# Reading a nanobody interface, one mutation at a time: a peroxiredoxin case

The target is a bacterial thioredoxin-dependent peroxiredoxin, a member of an enzyme family that breaks down peroxides. The binder is a nanobody, a single antibody domain that makes most of its contacts through three loops, CDR1, CDR2 and CDR3. Every structure and verdict below is computed: a structure prediction model judges each interface, and no laboratory assay has tested any of them.

Target sequence: MTTATAAPETTPISLGSIAPDFSLPDSENKQWKLSKFLGKKPVALFFYPLDWSPTCTKENACFSRDLSRFGKCAEVAGISIDSVWSHKAWKTHMGLNHTLLADMQRKVCKAYGLYFPDANISQRATVLIGKNGKIAWVHVEPDITKERDYKELEDQLAKLQ

Starting nanobody: QVQLAESGGGLVQAGGSLRLSCAASGRTFSILEEGWFRQAPGKERDFVAGIVVSEGITYYADSVKGRFTITRDNYKNTLYLQMDSLKPEDTAVYYCKGDYYDKDKKQFYEVWGQGTLVTVSS

The two are predicted to dock like this:
């Protein structure tokens, strides 16, 4: 019942806020819970619009190939509104190695202010959460069709070390 | 924006077959993925089958694998679900879903149909 007007669901979460906790199923239908990782290392959440799109496929393929650069510094998860089954098929077909979380009810993208109601999808955005459980960085891609800048992401993750 | 309309639901005896159709109307978009979901009374909406035509991929929930077949007629812009060897537990409202990209607006969309009821009697 989300409207097109600016609501918390469409305004990106503020730096320094306590990251909303959540639990979502991964591609093996196991629950992934944010708070399980807090206090141990930073968490990087990669929100993206849809599985199988050319842009999302390029991003996730590159990210999976370079996972060692990201995964040593942070717990990493991609999030979209696609089903567990879509994620599983996509990972298998594209050889993706990183965690993909199914936000089919849009609860998590709404809690992070990244829901795009006109298209019923998530924005393309990166959220970094420090070990203290607070939002350390948020970047929403102004053009949803453009890949995020992985060099900038690496720089921001380095700042969290 | 694309609109999806399911048809072909109805009452069928266990062991029987039905073919569901999902006609897409409105502006033509690039198709990323289309699929079928179902919702039994008192249950959450559950995945049934998906198709990614550009990659030559179909995939199925374990509960329907070997019994259901998803296909697409690109000329008619229609998605199908052939349901064979139906069981009472297949009783549900079946929804088609499409994930699309509009090149002109540079925007992604997810669209759902209104659903069609399938009842499988023993």
């Amino acid at each position: 019942m989300t409207t097109a007007t600016a609501a918390p669901e469409t305004t990106p979460i503020s730096l320094g806020s306590i990251a909303p906790d959540f639990s979502l199923p991964d591609s093996e239908n196991k629950q992934w819970k944010l708070s399980k990782f807090l206090g141990k290392k930073p968490v990087a959440l990669f929100f993206y619009p849809l599985d199988w799109s050319p842009t999302c496929t390029k991003e996730n393929a590159c990210f999976s190939r370079d996972l060692s650069r990201f995964g040593k510094c942070a717990e990493v998860a991609g999030i979209s509104i696609d089903s567990v089954w879509s994620h599983k098929a996509w990972k298998t077909h594209m050889g993706l190695n990183h965690t993909l979380l199914a936000d089919m009810q849009r609860k998590v993208c709404k809690a992070y202010g990244l829901y795009f109601p006109d298209a019923n999808i998530s924005q393309r955005a990166t959220v970094l959460i420090g070990k203290n459980g607070k939002i350390a960085w948020v970047h929403v891609e102004p053009d949803i069709t453009k890949e995020r800048d992985y060099k900038e992401l690496e720089d921001q993750l380095a700042k969290l070390q | 924006q694309v609109q999806l309309a399911e048809s072909g639901g109805g009452l069928v005896q266990a062991g029987g077959s039905l073919r569901l159709s999902c006609a897409a109307s409105g502006r033509t978009f690039s198709i990323l993925e289309e699929g079928w979901f179902r919702q039994a009374p008192g249950k959450e909406r559950d995945f049934v089958a998906g198709i990614v035509v550009s990659e030559g991929i179909t995939y199925y929930a374990d509960s329907v694998k070997g019994r259901f077949t998803i296909t697409r007629d690109n000329y008619k812009n229609t998605l199908y679900l052939q349901m064979d060897s139906l069981k009472p537990e297949d009783t549900a409202v079946y929804y088609c879903k499409g994930d699309y990209y509009d090149k002109d607006k540079k925007q992604f969309y997810e669209v759902w149909g209104q659903g069609t009821l399938v009842t499988v009697s023993s």

Residues are numbered sequentially along each chain, so the nanobody numbers do not follow an antibody scheme.

The starting design sits across several target loops and short helical stretches, with two target tryptophans, Trp52 and Trp85, prominent in the contact area. From CDR1, Glu33 hydrogen-bonds to Trp52 and Ser86. From CDR2, Val52, Glu55 and Ile57 pack against Trp52, while Tyr59 covers Trp85, Ser86 and Ala89. From CDR3, Phe108 packs among Pro49, Leu50, Ser53, Ile144 and Thr145, and Glu110 forms a salt bridge with Arg106. Framework residues Phe37, Phe47, Ala61 and Asp62 add contacts at the edge.

This design is the first incumbent. Each candidate is compared with the incumbent of the moment and replaces it only if it is predicted to be better.

## F108H

The first candidate replaces the CDR3 phenylalanine at position 108 with histidine, and the mutation is predicted to be deleterious. Phe108 packs on the target's Pro49, Leu50, Ser53, Ile144 and Thr145. His108 keeps the first three, adds Ile121 and gains a hydrogen bond to Ser53, but loses Ile144 and Thr145. A likely reason is that a smaller, more polar ring suits these largely nonpolar surroundings less well, and the new hydrogen bond does not make up for it. The starting design remains the incumbent.

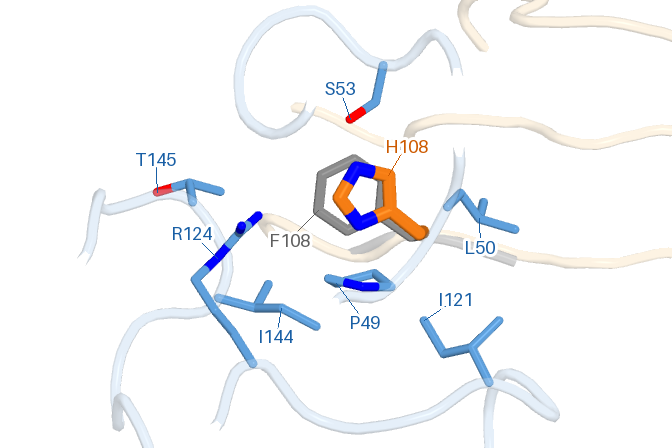
Close-up of F108H, with the old side chain in gray, the new one in orange and target residues Pro49, Leu50, Ser53, Ile121, Arg124, Ile144 and Thr145 in blue. Each close-up shows one of several predicted models, with close polar atoms joined by dashes; a bond that most other predictions lack is treated as absent in the text.

## E33L

In CDR1, glutamate 33 becomes leucine, a change that is expected to reduce affinity. Glu33 hydrogen-bonds to the target's Trp52 and Ser86 and also packs on Trp52, although it sits near the like-charged Asp82. Leu33 keeps only the packing on Trp52. The mutation therefore removes an apparent repulsion and two hydrogen bonds together, and the lost hydrogen bonds probably matter more. The incumbent is unchanged.

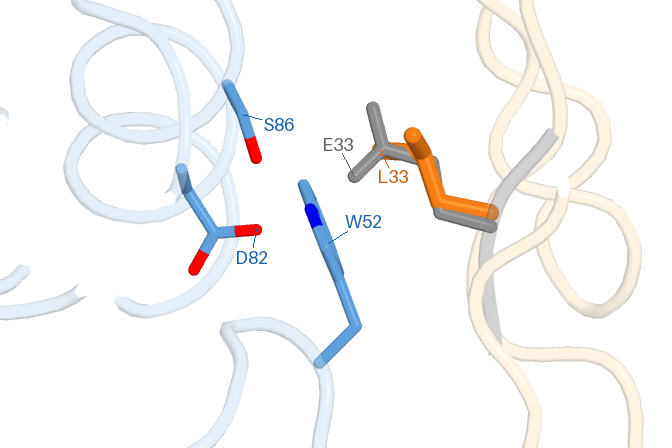
Close-up of E33L with target residues Trp52, Asp82 and Ser86.

## Y109A

Here the CDR3 tyrosine at position 109 is cut back to alanine, and the result is predicted to be harmful. Tyr109 packs on the target's Ala119, whereas Ala109 makes no steady contact with the target. Its neighbor Glu110 also loses a backbone hydrogen bond to Ala119, and Gln107 loses its packing on Phe116. The simplest inference is that alanine is too small to cover this patch. The starting design stays in place.

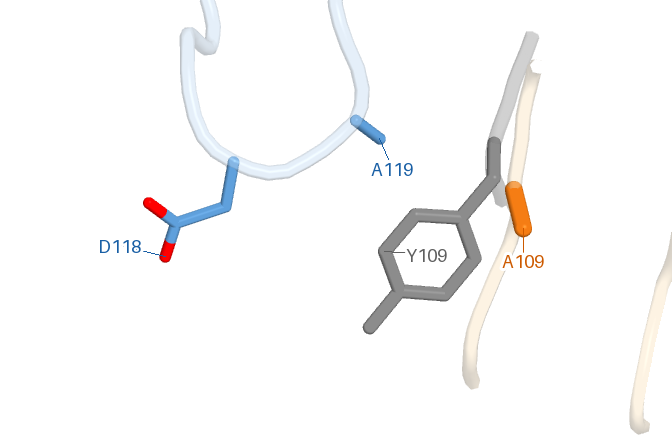
Close-up of Y109A with target residues Asp118 and Ala119.

## Y101R

Tyrosine 101, also in CDR3, becomes arginine, and this candidate is predicted to be neutral. Tyr101 packs on a single target residue, Thr145. Arg101 makes only marginal contact with Pro54, Thr55 and Thr145. With so little contact on either side of the exchange, a small effect is unsurprising. A tie does not displace the incumbent, so tyrosine stays.

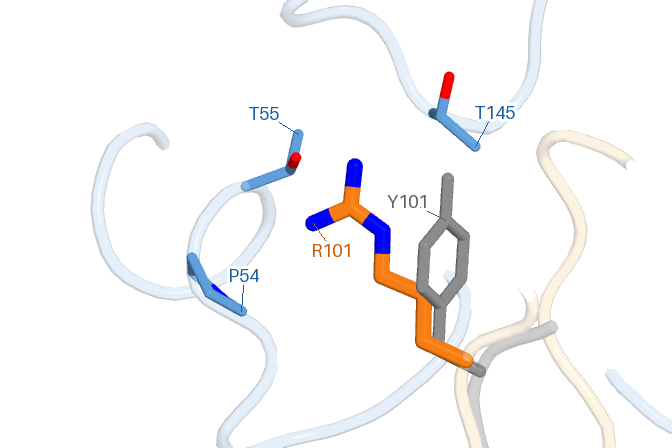
Close-up of Y101R with target residues Pro54, Thr55 and Thr145.

## E55H and E110L

This candidate carries two mutations, glutamate 55 to histidine in CDR2 and glutamate 110 to leucine in CDR3, and the pair is predicted to be beneficial. Glu55 packs on the target's Trp52 and His93 and hydrogen-bonds to His93; His55 gives these up and packs on Met94 instead. Glu110 has a salt bridge with Arg106 but lies near the like-charged Asp82. Leu110 loses both interactions, along with a backbone hydrogen bond to Ala119, and packs on Leu50 and Ile121.

A nonpolar side chain beside Leu50 and Ile121 is a plausible source of the gain, but the two mutations arrive together, so neither can be credited alone. Both are carried forward in the new incumbent.

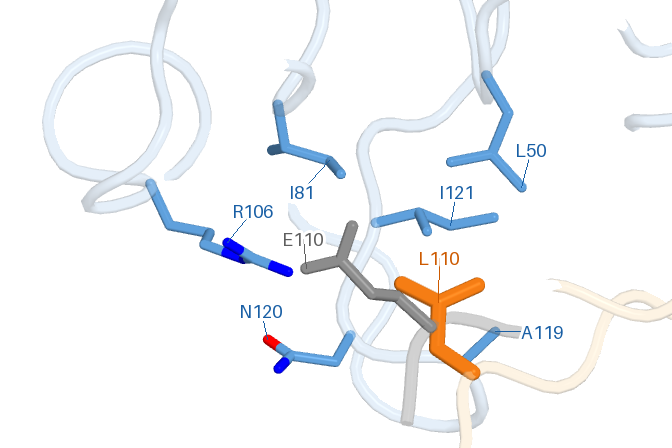
Close-up of E110L with target residues Leu50, Ile81, Arg106, Ala119, Asn120 and Ile121.

## Y101F

Position 101 returns, this time with tyrosine changed to phenylalanine, and the mutation is predicted to be strongly deleterious. In the incumbent, Tyr101 still packs on the target's Thr145. With Phe101, the model no longer places the nanobody on the target with confidence, so there are no new contacts to read. Tyrosine and phenylalanine differ by one hydroxyl group, and the listed contacts give that group no special role. The size of the drop is unexplained, and the incumbent holds.

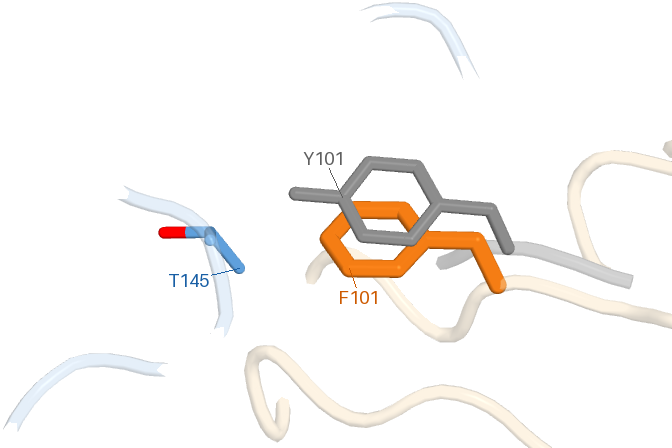
Close-up of Y101F with target residue Thr145.

## V52I

Valine 52 in CDR2 becomes isoleucine, and affinity is expected to fall sharply. Val52 packs on the target's Trp52, an easy pair to confuse because the two residues share a number. The variant gives no reliable placement, so its own contacts cannot be compared. Isoleucine is only slightly larger than valine, which may mean that there is little spare room here, though the contacts cannot confirm it. Valine stays.

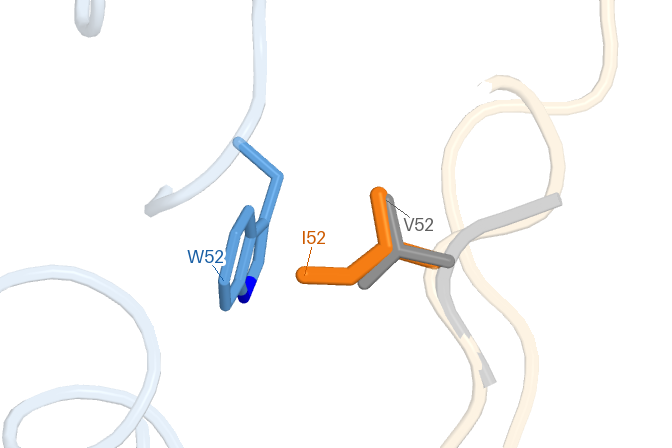
Close-up of V52I, the variant laid onto the earlier design's pose, with target residue Trp52.

## E34M

In CDR1, glutamate 34 is replaced by methionine, and this candidate is predicted to be helpful. Neither Glu34 nor Met34 makes a steady contact with the target, so any benefit must be indirect. Elsewhere, the binder's Glu44 exchanges a hydrogen bond with Gln105 for a salt bridge with Lys107, the backbone of Arg45 hydrogen-bonds to Gln105, and Asp99 packs on Leu50. Against that, Leu32 loses its packing on Ser53 and His55 loses Met94. The contacts show what changes but not why this mutation causes it. E34M is carried into the new incumbent.

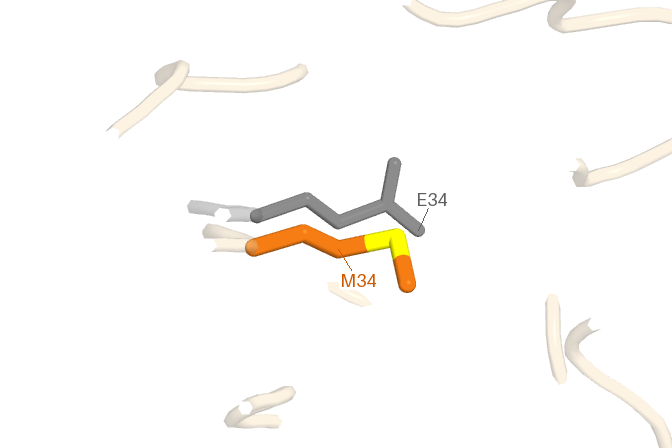
Close-up of E34M, where no target residue is close enough to be drawn.

## Y59S

Tyrosine 59 in CDR2 becomes serine, a mutation predicted to be severely harmful. Tyr59 packs on the target's Trp52, Trp85, Ser86 and Ala89 and hydrogen-bonds to Ser86. The serine variant has no trustworthy placement on the target. Serine can still form hydrogen bonds, but it is small and has no aromatic ring, so the loss of that broad packing is a reasonable explanation. The incumbent is kept.

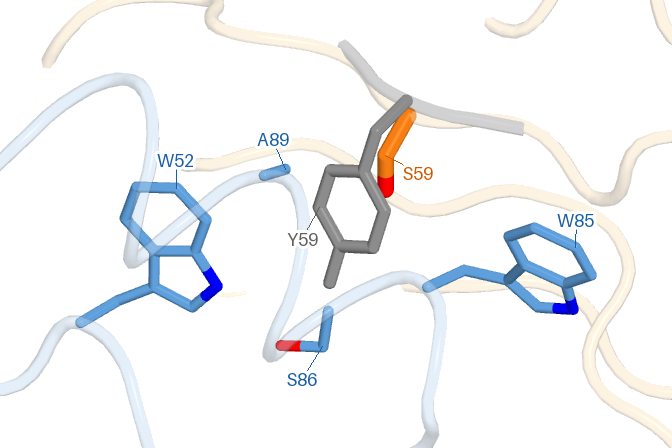
Close-up of Y59S, the variant laid onto the earlier design's pose, with target residues Trp52, Trp85, Ser86 and Ala89.

## V52W and Y59V

Two CDR2 mutations come together here, valine 52 to tryptophan and tyrosine 59 to valine, and the combination is predicted to be strongly deleterious. The candidate puts a much larger side chain where Val52 meets the target's Trp52, and a smaller, nonaromatic one where Tyr59 spans Trp52, Trp85, Ser86 and Ala89. The predicted placement is again unreliable. Crowding at 52 and lost packing at 59 could each contribute, but this pair cannot separate them. Neither mutation is kept.

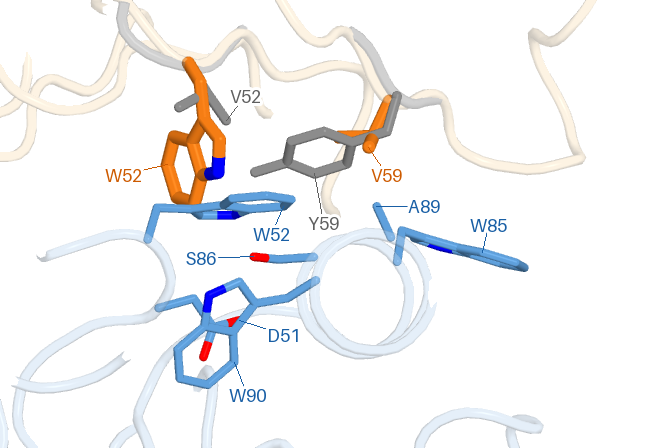
Close-up of Y59V and V52W, the variant laid onto the earlier design's pose, with target residues Asp51, Trp52, Trp85, Ser86, Ala89 and Trp90.

## Y59K

With lysine in place of tyrosine 59, affinity is expected to be greatly reduced. Lysine is long, but it is charged and lacks the ring that packs against the target's Trp52 and Trp85. Once more, no dependable placement emerges. Length alone does not seem to replace an aromatic side chain here, an inference that also fits the serine result. Tyr59 stays in the incumbent.

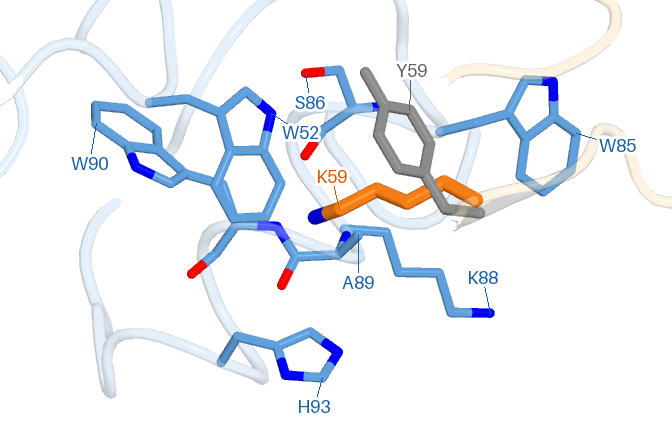
Close-up of Y59K, the variant laid onto the earlier design's pose, with target residues Trp52, Trp85, Ser86, Lys88, Ala89, Trp90 and His93.

## L32F

Leucine 32 in CDR1 becomes phenylalanine, and the mutation is expected to enhance affinity. In the incumbent, Leu32 has only a marginal contact with the target's Ser53. Phe32 packs on Leu50, Trp52 and Ser53, and its larger aromatic surface is the likely reason for the gain. The surroundings adjust too: Glu33 packs on Trp52 and moves away from Asp82, Asp99 comes close to Asp82, and Phe108 loses Leu50. L32F joins the incumbent.

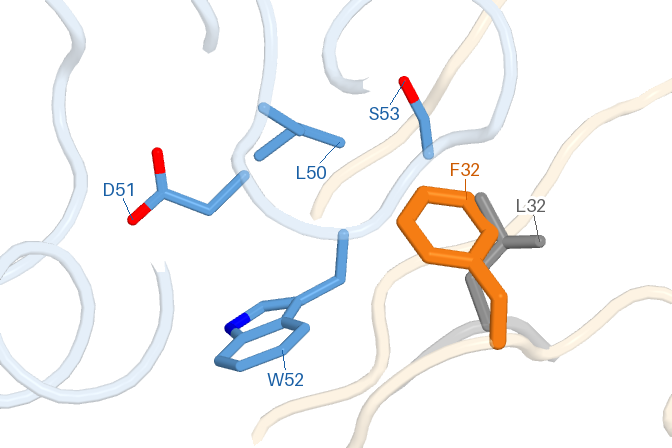
Close-up of L32F with target residues Leu50, Asp51, Trp52 and Ser53.

## D99N

Aspartate 99 in CDR3 becomes asparagine, and the change is predicted to be neutral. Asp99 packs on the target's Leu50 while sitting near the like-charged Asp82. Asn99 keeps the packing and removes the charge clash, yet brings no predicted gain, so that repulsion may cost little. Nearby, Phe108 gains Thr55 and Tyr101 loses Thr145. The incumbent keeps aspartate.

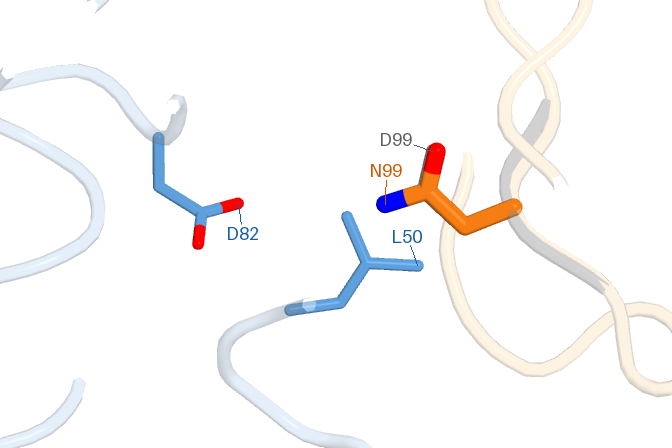
Close-up of D99N with target residues Leu50 and Asp82.

## L110N

Leucine 110 in CDR3 becomes asparagine, which is predicted to be harmless but no improvement. In the incumbent, Leu110's one steady contact is a backbone hydrogen bond with the target's Ala119. Asn110 keeps it, packs on Asn120 and adds hydrogen bonds to Arg106 and Asn120. The shared backbone contact may explain why the side chain matters little here, though the extra hydrogen bonds might have been expected to help. Leucine remains.

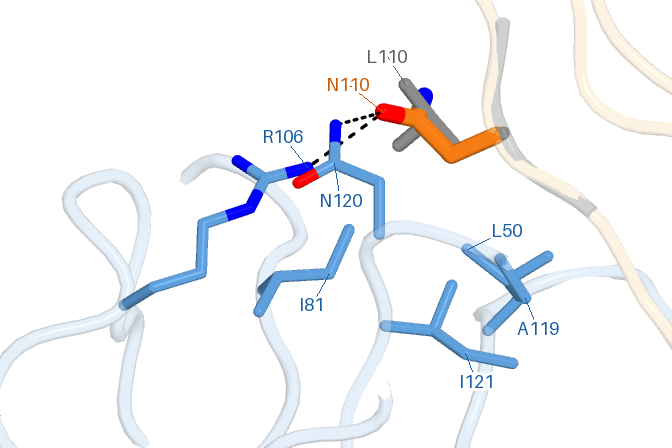
Close-up of L110N with target residues Leu50, Ile81, Arg106, Ala119, Asn120 and Ile121.

## V52L and F108L

This candidate changes valine 52 in CDR2 and phenylalanine 108 in CDR3, both to leucine, and the pair is predicted to be profoundly deleterious. Val52 packs on the target's Trp52, and Phe108 on Pro49, Ser53, Ile144 and Thr145. In the variant the nanobody shifts on the target, and neither leucine makes a steady contact. Phe37 also loses Met104, and Tyr59 loses its hydrogen bond to Ser86. Both leucines are nonpolar, so greasiness alone appears insufficient; side-chain shape probably matters, but the pair cannot show at which position. The incumbent stands.

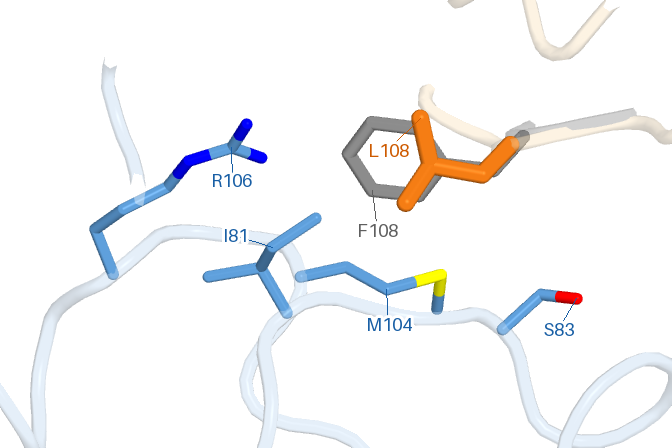
Close-up of F108L, the old binder laid onto the new pose, with target residues Ile81, Ser83, Met104 and Arg106.

## The overall best design

The best design is the incumbent established by L32F. It carries four mutations relative to the start, L32F, E34M, E55H and E110L, and is predicted to be far better than the starting nanobody.

Final nanobody: QVQLAESGGGLVQAGGSLRLSCAASGRTFSIFEMGWFRQAPGKERDFVAGIVVSHGITYYADSVKGRFTITRDNYKNTLYLQMDSLKPEDTAVYYCKGDYYDKDKKQFYLVWGQGTLVTVSS

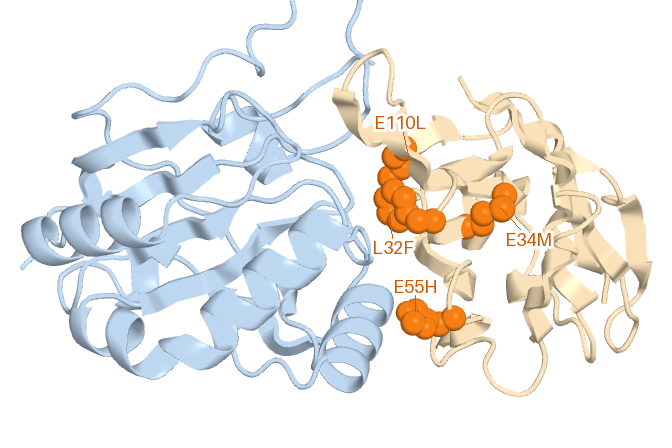
The whole final complex, with the target in pale blue, the binder in pale orange and the side chains that differ from the start shown as orange spheres.

## What this target wants from a binder

The predictions favor a nanobody that covers the target's Trp52 and Trp85 with well-fitted, mostly nonpolar side chains. Position 59 carries much of this: it favors tyrosine, and serine and lysine each fare far worse alone. Position 52 favors a compact valine. Isoleucine alone is predicted to be very harmful, while tryptophan and leucine fail only in pairs, so their own costs are uncertain. At position 32, a phenylalanine that reaches Leu50, Trp52 and Ser53 is favored over leucine.

In CDR3, position 108 favors phenylalanine against Pro49, Ser53, Ile144 and Thr145. Histidine is worse there, and leucine is doubtful because it was tried only alongside V52L. Position 109 favors a side chain large enough to cover Ala119. Position 101 is puzzling, since arginine is tolerated in the starting design but phenylalanine is not in a later one; keeping tyrosine is the cautious choice.

Charge calls for case-by-case judgment near Asp82. Glu33 seems worth keeping for its hydrogen bonds in the starting design, and neutralizing Asp99 brings no predicted gain. Position 110 accepts leucine or asparagine about equally, while the separate contributions of E110L and E55H remain unknown. Finally, E34M is a reminder that a residue without target contacts can still influence the predicted interface.